Refining a minibinder against an ArsR family regulator

A phenylalanine near the start of the target chain sits where both helices of the starting binder meet its surface. The target is a DNA-binding transcriptional regulator of the ArsR family from Actinomycetospora, possibly just one domain of it, and the binder is a 65-residue miniprotein. Every structure here, and every gain, loss or draw, is a computational estimate rather than a measurement.

Target sequence: MDDELSRAFAALADPIRRDIVARLTADDMTVTELAAHHAVSLQAVSKHLRVLEAAGLISRRRDGQQRWAHLEVDVFDLLTGWIDTYRRRAELRHQRLDDVLRRQP

Starting binder: MKKSKKEKRRKRRIKIILEAFATAVERAEKETGGKIDAEKIFEFFFVKYEKALEALEEKEEKEKQ

A model of the two together, with the target as the first chain:
């Protein structure tokens, strides 16, 4: 599995992180604004943003006392290409991975 | 320059990815009844994603004509 694609899929498996990305498609948002939309603490939102940032899907910046999140739209173009490539490889890898896992008692 | 139109299309594709993922996870959870099956998640995701992307591209081609 491609390491970058694996991180992106893991980051998007969480429904809160998917909602964060969806909101950022409209505009940059602060940590405070994102926390207000979800029933979670500022600390929990920051953890979600860190996962998204590690996957390259967002960037964060400070502007004065505000912490902003920004959607990396260009990275999603790359993700589309990786999804197509991974689909072909995943069919082969899942067959091989299943075989390996069956052999390991 | 016409960045807003290109950016709108790119953001529509992002929303397709998000919806396909949500559908795939939800269906995989319903079908496993136990452990999450990564192969089923990827299978549902790609089917939904490819269909939605094709529909979007067809709509965009008609708008150019």
């Amino acid at each position: 599995m491609d390491d970058e694609l694996s991180r992106a899929f893991a980051a998007l498996a969480d429904p809160i992180r998917r909602d964060i990305v969806a909101r950022l498609t409209a505009d940059d948002m602060t940590v405070t604004e994102l926390a207000a939309h979800h029933a979670v603490s500022l600390q929990a939102v920051s953890k979600h943003l860190r996962v998204l940032e590690a996957a390259g899907l967002i960037s964060r910046r400070r502007d004065g006392q505000q912490r902003w999140a920004h959607l990396e739209v260009d990275v999603f173009d790359l993700l589309t290409g990786w999804i197509d490539t991974y689909r072909r490889r995943a069919e082969l890898r899942h067959q091989r991975l299943d075989d390996v896992l069956r052999r390991q008692p | 320059m016409k960045k807003s139109k290109k950016e709108k299309r790119r953001k529509r594709r992002i929303k397709i990815i998000l919806e396909a993922f949500a559908t795939a996870v939800e269906r995989a959870e319903k079908e496993t009844g136990g452990k999450i099956d990564a192969e089923k998640i990827f299978e549902f995701f790609f089917v939904k994603y490819e269909k939605a992307l094709e529909a979007l591209e067809e709509k965009e081609e008609k708008e150019k004509q």

That phenylalanine is Phe9, part of a largely helical, hydrophobic site. From the binder's first helix, Ile14 rests on the target's Val73 and Phe76, Leu18 on its Arg18, Val21 and Ala22, and Phe21 on its Phe9, Leu12, Ala13 and Arg18. The second helix lays aromatic side chains over the target's Phe9, Ile83 and Tyr86. Salt bridges join binder Arg10 to target Asp74 and Asp77, and binder Glu50 to target Arg87. All mutations are in the binder, and each variant is built on and compared with the current lead, initially the starting design.

We begin with valine in place of Ile14. The predicted outcome is essentially no change in affinity. Isoleucine touches the target's Val73 and Phe76; valine keeps Phe76 and trades Val73 for Thr25 and Leu71. This patch seems able to accept a branched hydrophobe one carbon smaller. The lead stays as it is.

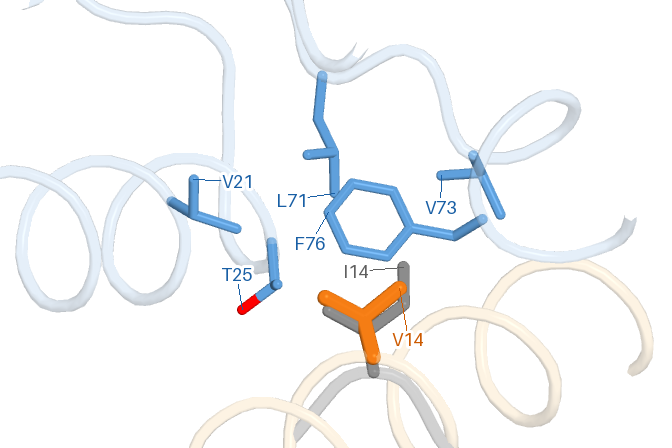
Valine in place of Ile14 near target Thr25, Leu71, Val73 and Phe76, with the old side chain gray, the new one orange and target residues blue. Throughout, dashed lines are the polar contacts of just the one model drawn; the text goes by what most predictions agree on, which may be fewer bonds.

With valine in place of Arg10, asparagine in place of Ile14 and tyrosine in place of Phe21, the binder is predicted to bind far less tightly. The variant cannot be placed reliably, so we can reason only from the old contacts. Valine cannot pair with the target's Asp74 and Asp77, while asparagine and the tyrosine hydroxyl bring polar groups to hydrophobic surfaces. Any of these could contribute, and none is kept.

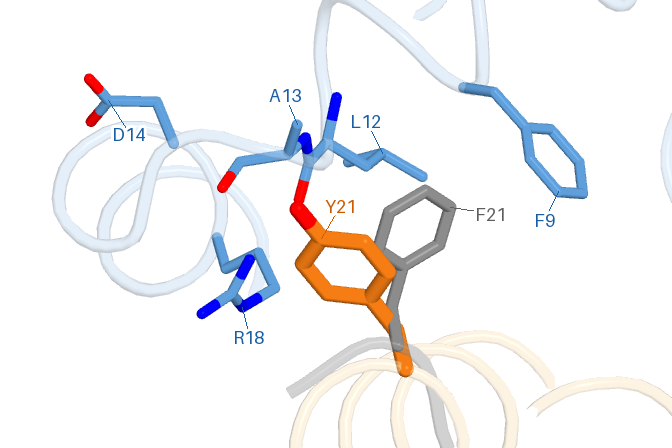
Tyrosine in place of Phe21, laid onto the earlier design's pose near target Phe9, Leu12, Ala13 and Arg18.

With isoleucine in place of Val25, predicted binding holds steady. Valine only grazes the target's Arg18, whereas isoleucine reaches its Ala13. A small contact at the margin apparently adds little, and valine stays.

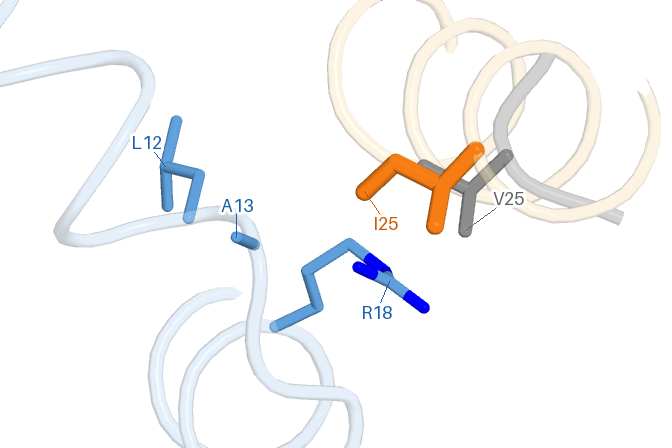
Isoleucine in place of Val25, with target Leu12, Ala13 and Arg18.

Carrying phenylalanine in place of Arg10, tryptophan in place of Lys15 and tyrosine in place of Phe21, the modelled complex appears less stable than the current lead's. No trustworthy arrangement emerges. Lys15 had hardly touched the target's Thr25, so it has little contact to lose, although tryptophan adds bulk. The lost Arg10 salt bridges and the hydroxyl at position 21 recur as suspects, still inseparable. The variant is dropped.

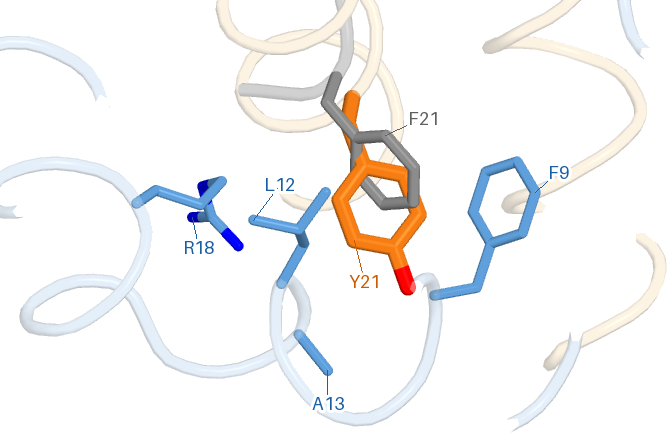
Tyrosine in place of Phe21, beside target Phe9, Leu12, Ala13 and Arg18.

Here we examine tyrosine in place of both Arg10 and Ile14, with arginine in place of Glu39. Predicted binding is greatly diminished, and the binder's position is uncertain. Glu39 had no lasting target contact, which points tentatively to the tyrosines: one removes the charge facing the target's aspartates, and the other may crowd its Val73 and Phe76. The lead is unchanged.

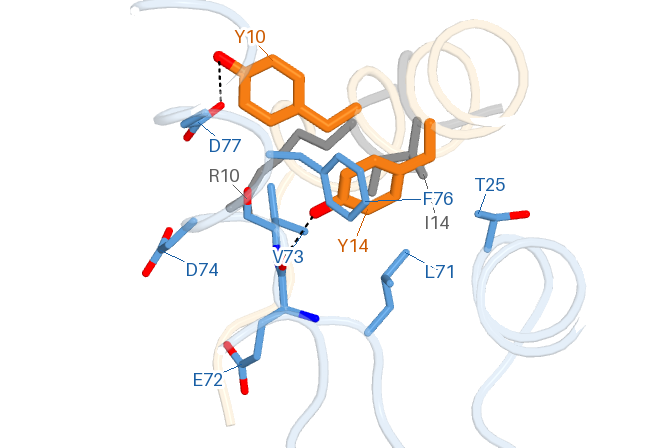
Tyrosine in place of Arg10 and Ile14, near target Val73, Asp74, Phe76 and Asp77.

With glutamate in place of Ala22 and tyrosine in place of Phe42, the computed association seems to hold. Glutamate lies against the target's Arg18 as alanine did, forming no salt bridge despite the opposite charges. Tyrosine keeps the target's Phe9 but gives up Met1 and Tyr86, and binder Phe21 loses target Ala13. Either those contacts matter little or the mutations offset each other. Neither is adopted.

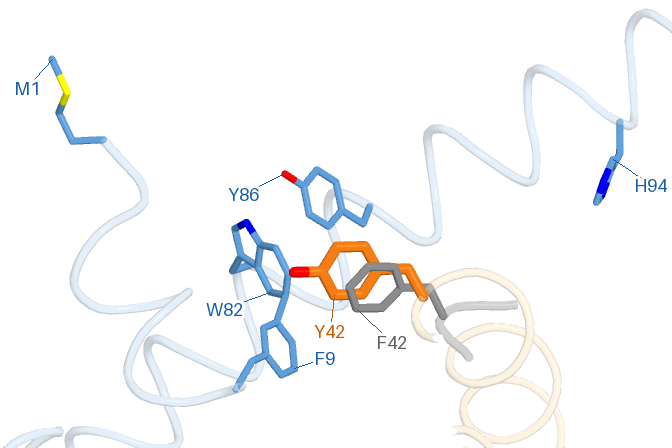
Tyrosine in place of Phe42, with target Met1, Phe9, Trp82 and Tyr86.

Next come glutamine in place of Ile14, serine in place of Leu18 and tryptophan in place of Phe42. The predicted outcome is a large loss of affinity, with no dependable binding geometry. Two hydrophobic side chains on the first helix become polar, and serine is probably too short to cover the target's Val21 and Ala22 as leucine did. The larger ring at position 42 could also interfere. All three are discarded.

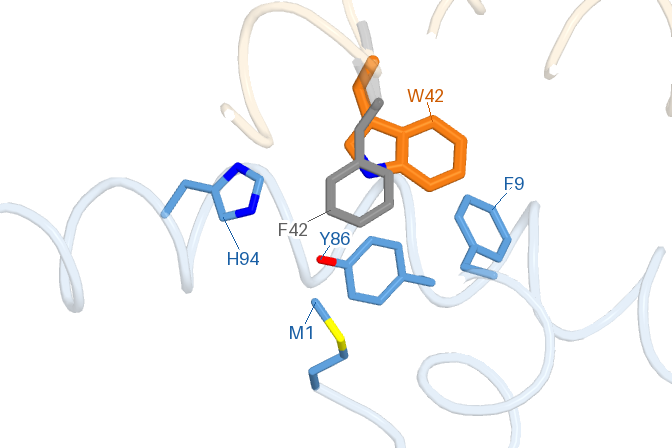
Tryptophan in place of Phe42, laid onto the earlier design's pose near target Met1, Phe9 and Tyr86.

With alanine in place of Glu61, the binder is expected to bind about as tightly. Neither residue, far along the second helix, stays in touch with the target, which fits the neutral result. Glutamate remains.

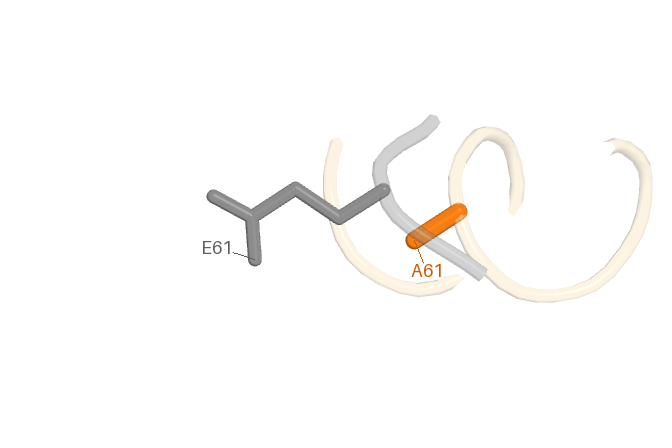
Alanine in place of Glu61, with no target residue close enough to draw.

With phenylalanine in place of Ile17 and methionine in place of Ala22, predicted binding weakens. Ile17 had rested on the target's Ile83 and Ala22 on its Arg18, but the new contacts cannot be read with confidence. Since position 22 accepted glutamate, a rigid ring crowding position 17 is the likelier cause, though that is unproven. The pair is set aside.

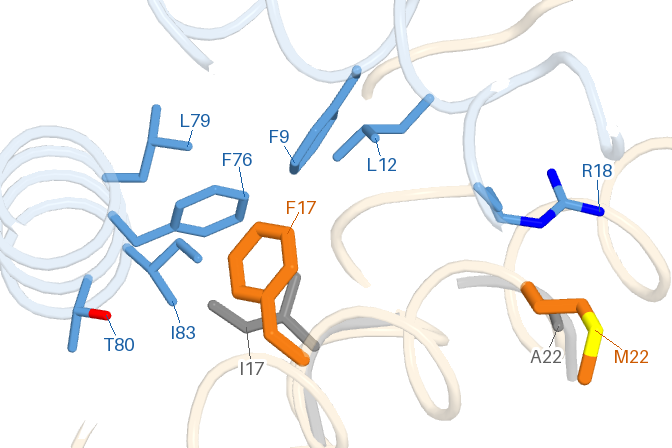
Phenylalanine in place of Ile17 and methionine in place of Ala22, with target residues including Arg18, Phe76, Leu79 and Ile83.

Carrying lysine in place of Leu18 and leucine in place of Phe21, the complex is predicted to be far less stable than the current lead's. The binder finds no convincing placement. Lysine puts a positive charge where leucine lay against the target's Arg18 and Val21, and a leucine at 21 offers less surface than a ring to its Phe9, Leu12 and Ala13. Either could hurt, and the lead stands.

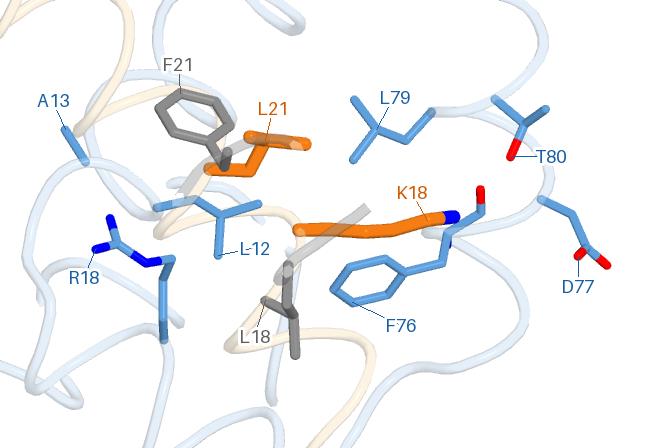
Lysine in place of Leu18 and leucine in place of Phe21, laid onto the earlier design's pose near target Leu12, Ala13 and Arg18.

Now consider asparagine in place of Glu7 and leucine in place of Ile17. Predicted binding is essentially unaffected. Position 7 makes no steady contact in either form, while position 17 moves from the target's Ile83 to its Leu79. One aliphatic contact seems to substitute for another, and neither mutation is retained.

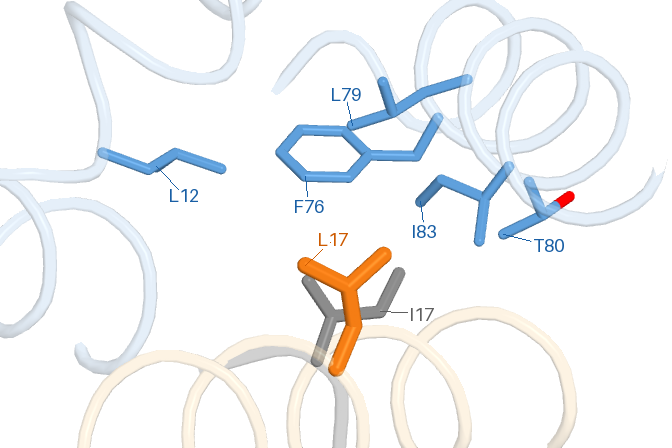
Leucine in place of Ile17, with target Phe76, Leu79 and Ile83.

With glycine in place of Ala22 and leucine in place of Ala38, the computed association seems to improve. Glycine merely brushes the target's Arg18, where alanine had been in firm contact, and position 38 has no persistent partner before or after. Elsewhere, binder Phe42 gains target Trp82 and binder Phe45 loses target Phe9. The helices may be settling a little differently, but the contacts do not clearly explain the gain or assign it to either mutation. This variant becomes the current lead.

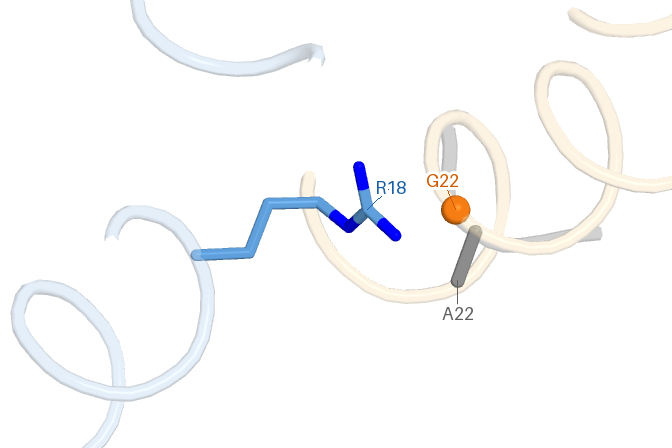
Glycine in place of Ala22, beside target Arg18.

Then we have leucine in place of Lys15, valine in place of Ile16 and alanine in place of Glu58. The predicted outcome is a large gain of affinity. In the lead, Lys15 lies against the target's Thr25; leucine instead meets its Ala22, a small nonpolar surface well suited to an uncharged side chain. Positions 16 and 58 make no steady target contact either way. Leu15 is the obvious candidate, but the other two could act through the binder's own fold. All three pass into the new lead.

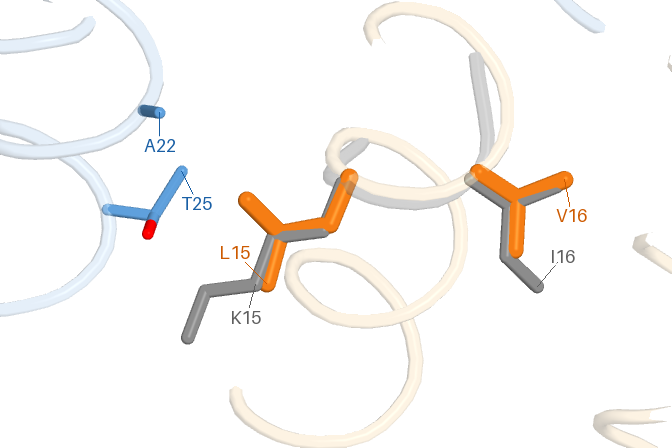
Leucine in place of Lys15 and valine in place of Ile16, with target Ala22 and Thr25.

With proline in place of Ile36, the binder is predicted to bind more tightly. This residue sits in the loop between the helices and has no regular target contact in either form, yet binder Leu38 now reaches target Phe9, and binder Glu7 reaches target Val73. Proline restricts the backbone, so it may set the loop in a shape that presents the helices better. This lone mutation earns the credit and joins the lead.

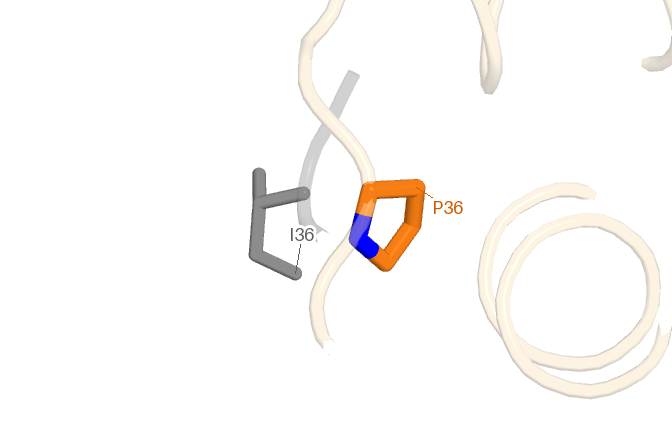
Proline in place of Ile36, with no target residue near enough to show.

With valine in place of Ile14 and aspartate in place of Glu50, modelled binding holds steady. Valine keeps the target's Thr25 and Phe76 and again exchanges Val73 for Leu71. Aspartate preserves the salt bridge to target Arg87, while binder Glu7 slips off Val73. Both mutations conserve the original chemistry, and the lead is unchanged.

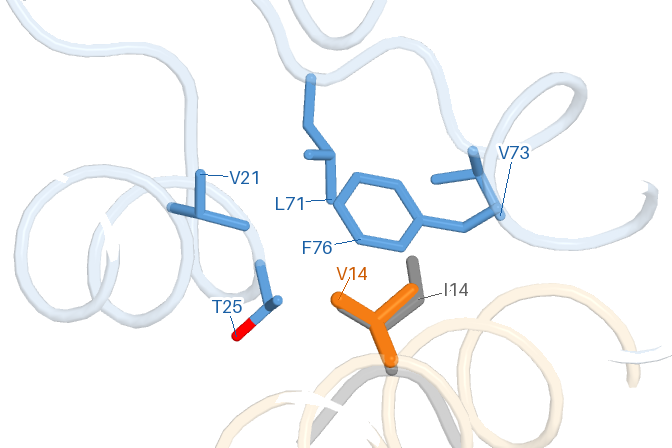
Valine in place of Ile14, with target Thr25, Leu71, Val73 and Phe76.

Carrying only aspartate in place of Glu50, the complex is predicted to be about as stable as the current lead's. The bridge to target Arg87 survives, and the Glu7 contact again disappears without evident cost. A flexible arginine can presumably meet either length of acid. Glutamate stays.

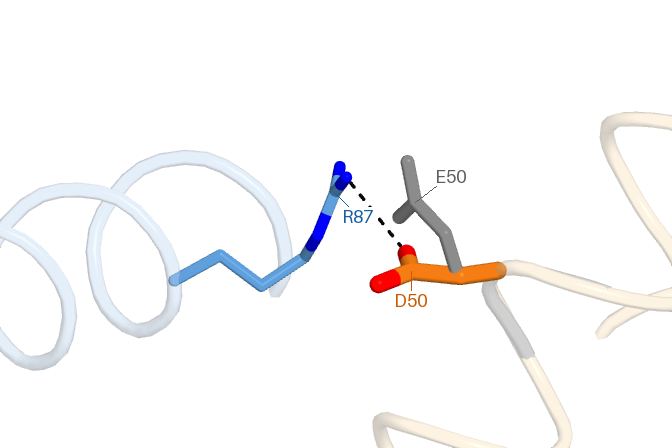
Aspartate in place of Glu50, beside target Arg87.

Here leucine in place of Tyr49 is examined together with aspartate in place of Glu50. Predicted binding is sharply diminished. Leucine still touches the target's Ile83 as tyrosine did, aspartate both lies against and bridges to its Arg87, and binder Glu7 again loses Val73, so the contacts do not explain the drop. Because aspartate alone is neutral, losing the tyrosine is the likely cause. Its broad ring may cover Ile83 better or brace the binder's helices. The variant is not kept.

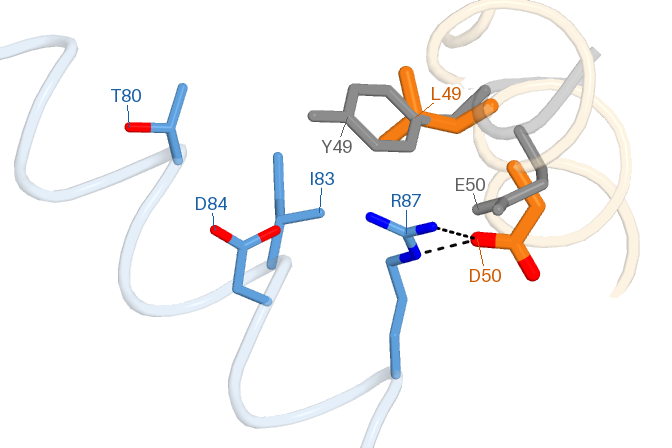
Leucine in place of Tyr49 and aspartate in place of Glu50, with target Thr80, Ile83, Asp84 and Arg87.

The best design overall is the lead carrying Leu15, Val16, Gly22, Pro36, Leu38 and Ala58. It is predicted to bind far better than the starting design, with a confidently modelled interface.

Final binder: MKKSKKEKRRKRRILVILEAFGTAVERAEKETGGKPDLEKIFEFFFVKYEKALEALEAKEEKEKQ

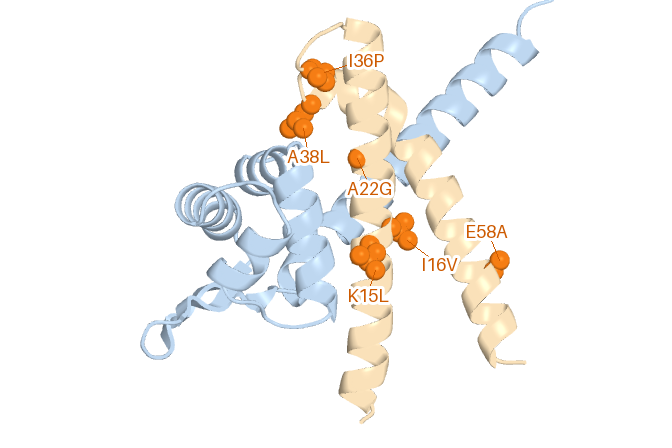
The whole final complex, with the target pale blue, the binder pale orange and side chains that differ from the start as orange spheres.

What the predictions favor against this target is a continuous hydrophobic face with complementary charges at its edges. On the binder's first helix, that means isoleucine or valine at 14 against target Phe76, leucine at 15 against target Ala22 and Thr25, isoleucine or leucine at 17, leucine at 18 over target Arg18 and Val21, and phenylalanine at 21 against target Phe9, Leu12 and Ala13. On the second, Leu38 and an aromatic ring at 42 cover target Phe9, while Phe45, Phe46 and Tyr49 gather around target Ile83. Proline is favored in the loop at 36, and glycine at 22 as tested alongside Leu38.

At the edges, the models favor keeping Arg10 opposite the target's Asp74 and Asp77 and either acid at 50 opposite its Arg87. Binder Lys11, never varied, hydrogen bonds to the backbone of target Thr25. The clearest thing to avoid is trading Tyr49 for leucine. Removing Arg10, putting polar residues at 14 or 18, putting rings at 14 or 17, and replacing Phe21 all accompany predicted losses too, though only in combinations that leave each mutation's share unknown.